Biochemist: The target is a 3D domain-containing protein from Pseudodesulfovibrio senegalensis, possibly just one domain of it: MAERDGELSLVVVASAYTLRPQETKDYAKGVAAWGDKLKPGMKAVAVSRDLIPLGLGHNAVVTIRGLSGKYRVLDKMNKRWKRRIDILFGHDLELARKWGKRKVVISWPAP

The starting design is a 65-residue minibinder: DEPPESPEAEEELKSTIEFLEELKENNGVSFAIKMIRALKKSYPNSKYQPELDAILKELEEEAAQ

Computed backbone of the complex, before any changes:
Amino acid sequence: MAERDGELSLVVVASAYTLRPQETKDYAKGVAAWGDKLKPGMKAVAVSRDLIPLGLGHNAVVTIRGLSGKYRVLDKMNKRWKRRIDILFGHDLELARKWGKRKVVISWPAP
Amino acid sequence: DEPPESPEAEEELKSTIEFLEELKENNGVSFAIKMIRALKKSYPNSKYQPELDAILKELEEEAAQ
């Protein structure tokens, strides 16, 4: 079945991050922009704010070409970033380091 | 009835508007039209509605020939 009808796709720059142990020990740390507590192992992304009106707001489900599974939008990036996401790799520092920063195609349901 | 758009929502929308020309150039005029229609629906009380209307009209004319 074709899944392209009703979906949007964009090329963005994607960086990677992991949660530090100090951030998970402090109950106030690790709380994302919309109030969700981020934990290692979650498939989550932060998005630049210019992407939010396009349907990438709180709890939006996005796929990232080249990565398995579905990611939830749970955080906002700093206001200065544009056309960018930051992918939470949980505690997988080796994979996050290898990822670095690269252009990816992301897809999500049209609003 | 519906509340006005928050200042944060207006700033987010402004940021998206600033890259609509890039979206058109990279993805085509039909894509840009779809995006603007979605933005207008999602932000019905935005102070940017007149600007979105003007851009949409221009793009619809471009798409027609």

Where do they meet?

Structural biologist: The binder's first two helices lie against a helical stretch of the target, around D50, P53 and L54, and the nearby strand carrying L8 and L10. The target's K76, K82 and R83 add positive charge alongside. All structures and binding outcomes here are computational estimates, and none has been measured.

Biochemist: Each candidate is compared with the incumbent, the best design so far. What does M35I do?

Structural biologist: It comes out ahead in the prediction and becomes the incumbent. In helix 2, methionine touches the target's L8 and L54, while isoleucine touches just L54. The contacts don't explain the gain, though a less flexible side chain may cost less to hold in place.

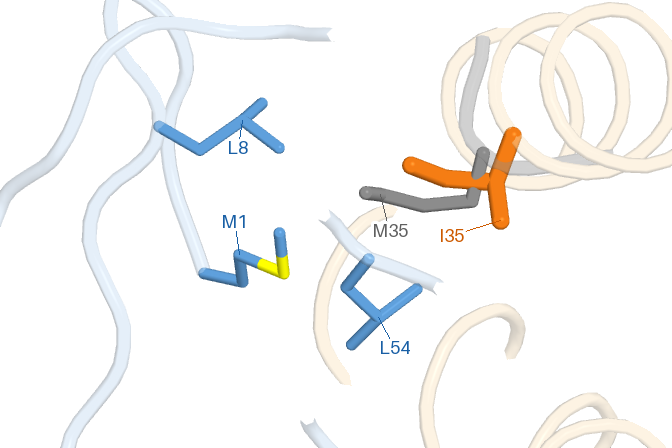
M35I near target M1, L8 and L54, with the old side chain gray, the new one orange and target residues blue. Here and below, any dashes link polar atoms that lie close in one sampled model; the text counts only contacts that most of the models share.

Biochemist: What about T16A+S42Q?

Structural biologist: It is far less likely to bind, by the model, and has no reliable pose. T16, in helix 1, hydrogen-bonds to the target's D50 backbone and rests against P53 and L54. Alanine lacks the hydroxyl for that bond. S42, in helix 2, has no steady target contact, but neither change can be blamed separately.

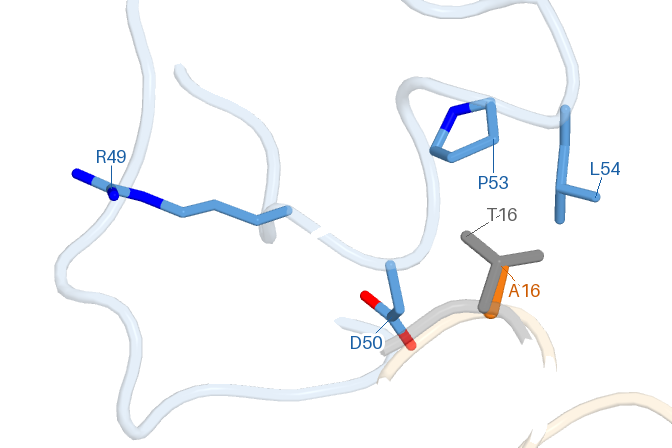
T16A beside target R49, D50, P53 and L54.

Biochemist: And F19L?

Structural biologist: Predicted binding is much weaker. The phenylalanine in helix 1 spans the target's L10, D50, L54 and R83, whereas the smaller leucine reaches only R83. The binder's K34 also loses its salt bridge to target E3. In this design, leucine seems to leave the site underfilled.

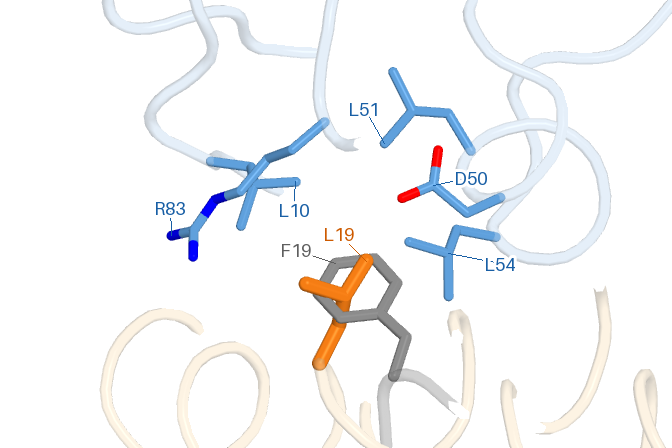
F19L among target L10, D50, L51, L54 and R83.

Biochemist: How does E8F+E12I fare?

Structural biologist: It ranks far lower, without a trustworthy pose. Both helix 1 glutamates form salt bridges with the target's K76, and E12 also lies against I52 and P53. Hydrophobic replacements cannot pair with lysine, a plausible cost, though their separate effects are unknown.

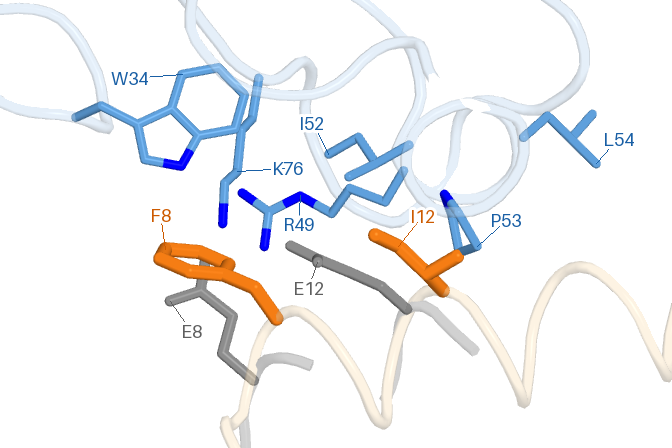
E8F+E12I overlaid on the incumbent's pose, near target R49, I52, P53 and K76.

Biochemist: What happens with E12D+F31M?

Structural biologist: The model rates it more likely to bind, so both changes carry forward. The shorter aspartate keeps the target's P53, gives up I52 and switches its salt bridge from K76 to R49, which the binder's E11 now pairs with too. In helix 2, F31 touches target M1 and L8 in the outgoing incumbent, while flexible methionine settles against G6, L8 and A110. The binder's N27 also gains contact with L8 and a hydrogen bond to the S9 backbone. This comparison cannot divide the credit.

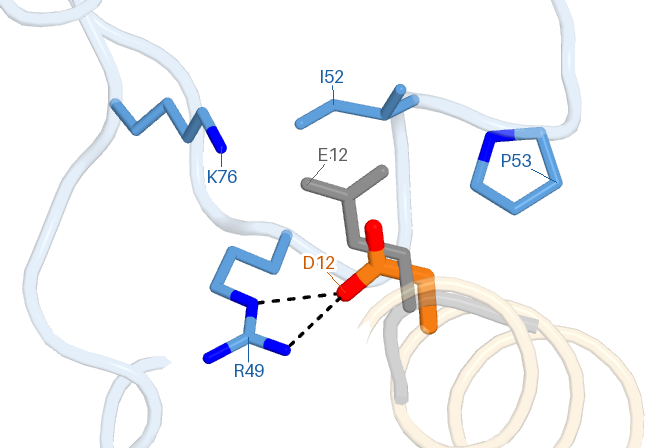
E12D with target R49, I52, P53 and K76.

Biochemist: What about T16A+F19L?

Structural biologist: It comes out about level in the prediction, so the incumbent stays. A16 loses the hydrogen bond to the target's D50 but still touches P53 and L54. L19 loses L10 yet keeps D50, L54 and R83, more than it managed before. New contacts from the binder's E22 to R83 and N27 to S9 may compensate.

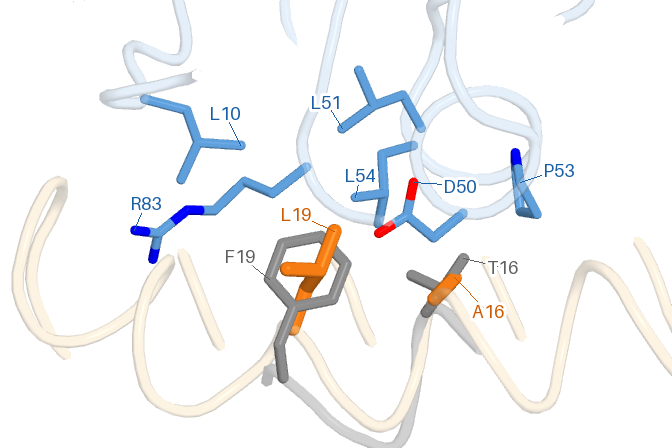
T16A+F19L against target L10, D50, P53, L54 and R83.

Biochemist: And T16A+E58R?

Structural biologist: That candidate falls far behind in the prediction. Again alanine keeps the target's P53 and L54 and loses the D50 bond. Position 58, in helix 3, has no steady target contact with either side chain. Since T16A is tolerated alongside F19L, the contacts don't fully explain this drop.

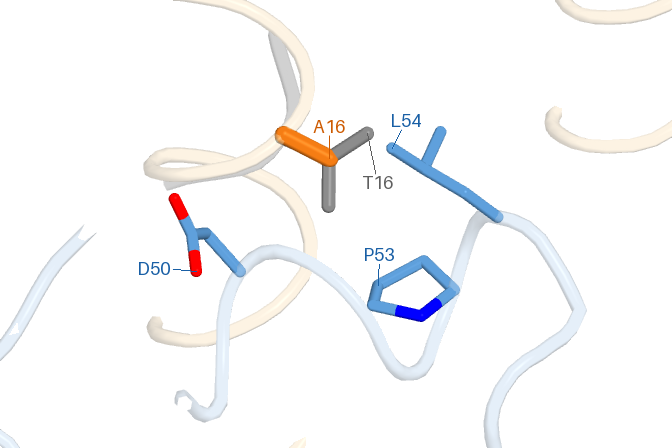
T16A next to target D50, P53 and L54.

Biochemist: How about T16F+N27L?

Structural biologist: Predicted binding is far weaker, and the pose is uncertain. Both changes remove helix 1 side chains that can hydrogen-bond to the target's backbone, T16 at D50 and N27 at S9. Phenylalanine might also crowd P53 and L54, but either change could be responsible.

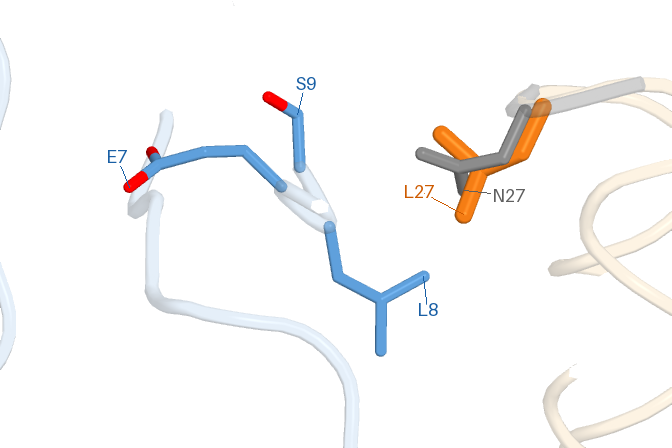
N27L overlaid on the incumbent's pose, beside target E7, L8 and S9.

Biochemist: What does E8R do?

Structural biologist: It ranks much lower. The glutamate has a salt bridge with the target's K76 and a backbone hydrogen bond to R49. Arginine still touches R49, but brings positive charge close to both R49 and K79. Attraction probably turns into repulsion.

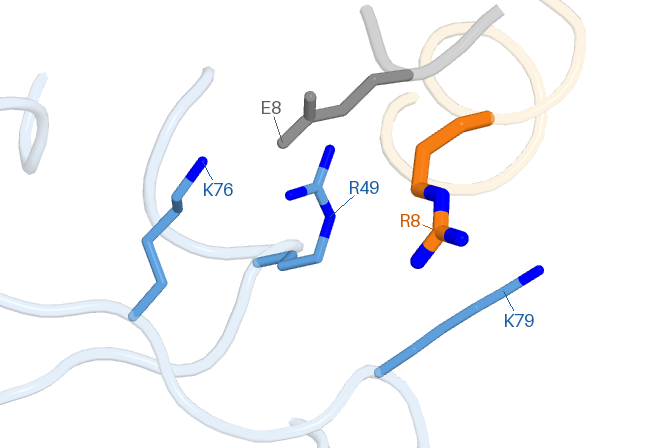
E8R near target R49, K76 and K79.

Biochemist: And N27Q?

Structural biologist: Predicted binding is essentially unchanged, and N27 stays. Glutamine offers the same amide on a longer arm, preserving the contact with target L8 and the bond to the S9 backbone. The binder's S15 loses a hydrogen bond to K82, with little apparent cost.

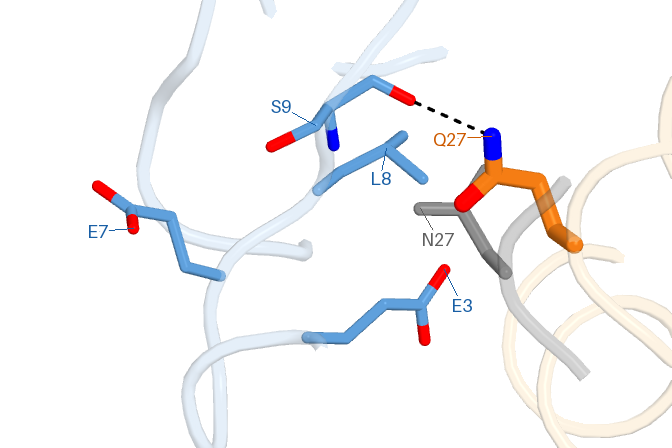
N27Q alongside target E3, E7, L8 and S9.

Biochemist: What about M31F?

Structural biologist: It comes out behind in the prediction. Phenylalanine trades the target's G6, L8 and A110 for L10. Elsewhere, the binder's F19 loses L10, L23 loses L54 and S15 loses its bond to K82, though K34 gains E3 and I35 gains L54. The rigid ring seems to disturb its neighbours' fit. This isolates position 31 and supports keeping methionine alongside D12.

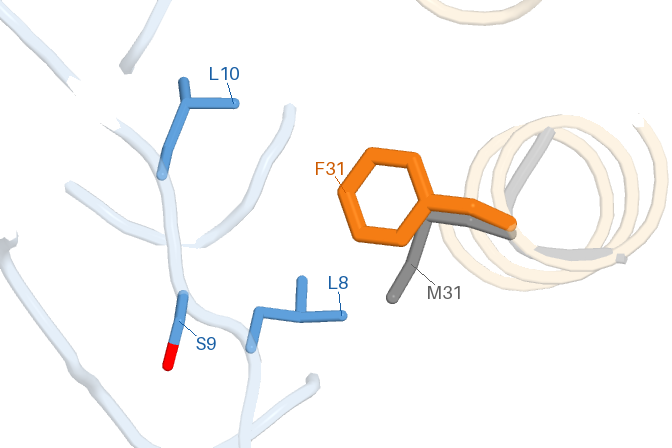
M31F near target L8, S9 and L10, with the incumbent overlaid on the candidate's pose.

Biochemist: How does D12Y+N27V do?

Structural biologist: By the model it is much less likely to bind, and no dependable pose emerges. Tyrosine replaces the charge that pairs with target R49 with a bulky ring, and valine has no amide to offer the S9 backbone. Either loss could matter.

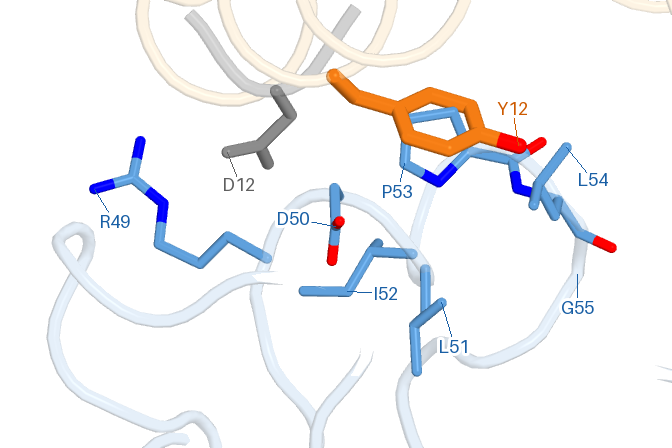
D12Y overlaid on the incumbent's pose, by target R49, D50, I52 and P53.

Biochemist: And L13F?

Structural biologist: It ranks far lower. This helix 1 leucine only grazes the target's P53, and phenylalanine makes no steady target contact. The binder's E11 and D12 both lose their salt bridges to R49, while F19 picks up L51 and E22 picks up L10. The larger ring may shift how the helix sits.

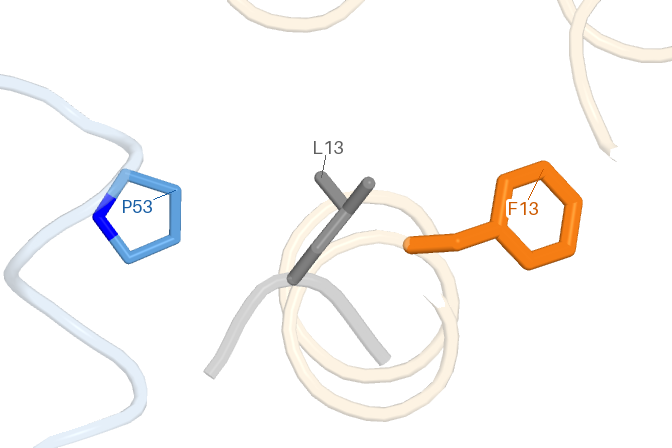
L13F near target P53.

Biochemist: What about N26R+K34R?

Structural biologist: Predicted binding is stronger, making this the incumbent. N26, in helix 1, just brushes the target's L10. Arginine stretches across L10 and V105 and hydrogen-bonds to S9, despite the like charge of R65 nearby. In helix 2, K34 scarcely reaches target G6 and P111, whereas R34 lies against A110 and hydrogen-bonds to the backbone of A110 and P111. Arginine's length and hydrogen-bond donors plausibly suit both places, but neither change is isolated.

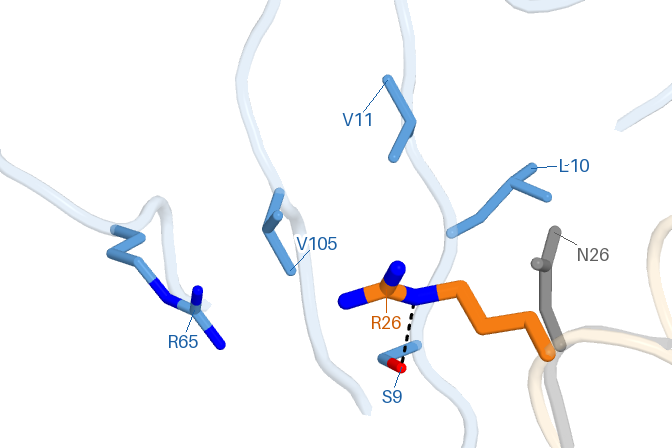
N26R with target S9, L10, V11, R65 and V105.

Biochemist: What does L23I do?

Structural biologist: The candidate ranks lower. Leucine in helix 1 bridges the target's L10 and L54, but isoleucine, branching nearer the backbone, reaches only L54. The binder's E8 loses its K76 salt bridge and D12 loses P53. New contacts with target S9 and P111 apparently don't make up for that.

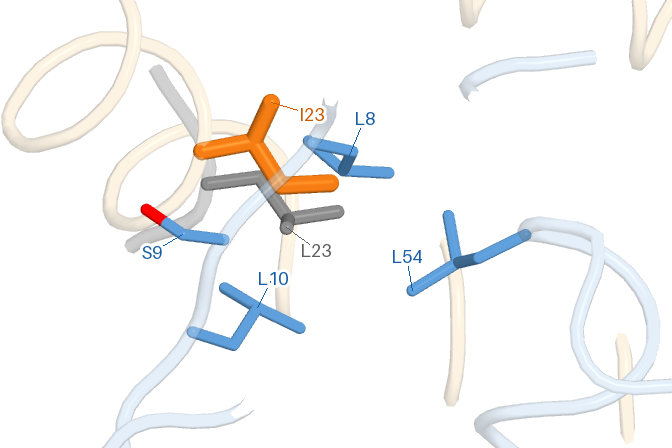
L23I among target L8, S9, L10 and L54.

Biochemist: And F19L on this incumbent?

Structural biologist: It is about as likely to bind, by the model, so F19 stays. Leucine keeps the target's D50 and R83 but loses L10 and L54, while the binder's S15 gains packing on K82 and R26 on S9. The ring's importance seems to depend on the surrounding design.

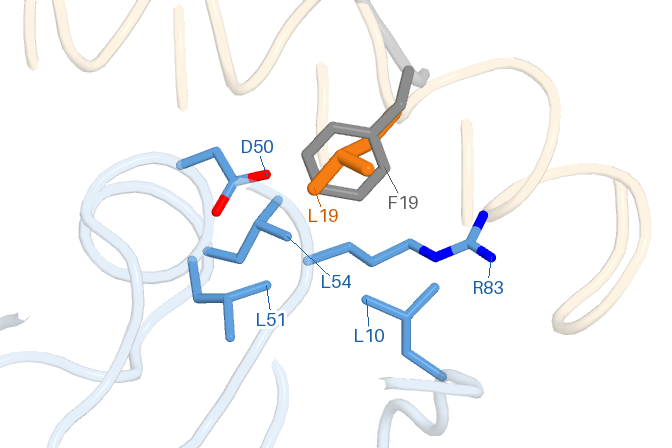
F19L beside target L10, D50, L51, L54 and R83.

Biochemist: Which design is best overall?

Structural biologist: The one carrying E12D+N26R+F31M+K34R+M35I, which ranks far above the start and has a confidently predicted interface: DEPPESPEAEEDLKSTIEFLEELKERNGVSMAIRIIRALKKSYPNSKYQPELDAILKELEEEAAQ

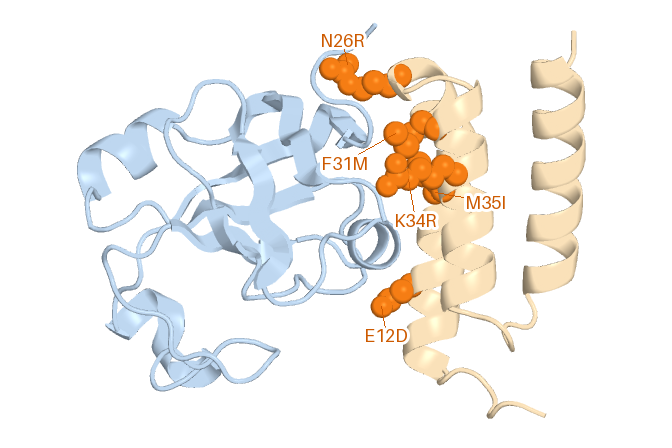
The final complex, with the target pale blue, the binder pale orange and side chains that differ from the start as orange spheres.

Biochemist: So what does this target want from a binder?

Structural biologist: The predictions favor a hydrophobic centre with well-matched polar edges. The binder's F19 and L23 cover target L10 and L54, M31 and I35 meet L8, and A38, L39 and Y43 cover P111 and P53. Acidic side chains at binder positions 8, 11, 12 and 22 pair with target K76, R49 and R83. Position 27 suits an amide facing the S9 backbone, and arginines at 26 and 34 are favored together. Threonine is the safer choice at 16 and phenylalanine at 19, though smaller residues are sometimes tolerated.

The predictions argue against positive charge at binder position 8, phenylalanine at 13 or 31, isoleucine at 23, and paired changes that swap the acidic or amide contacts for hydrophobic side chains.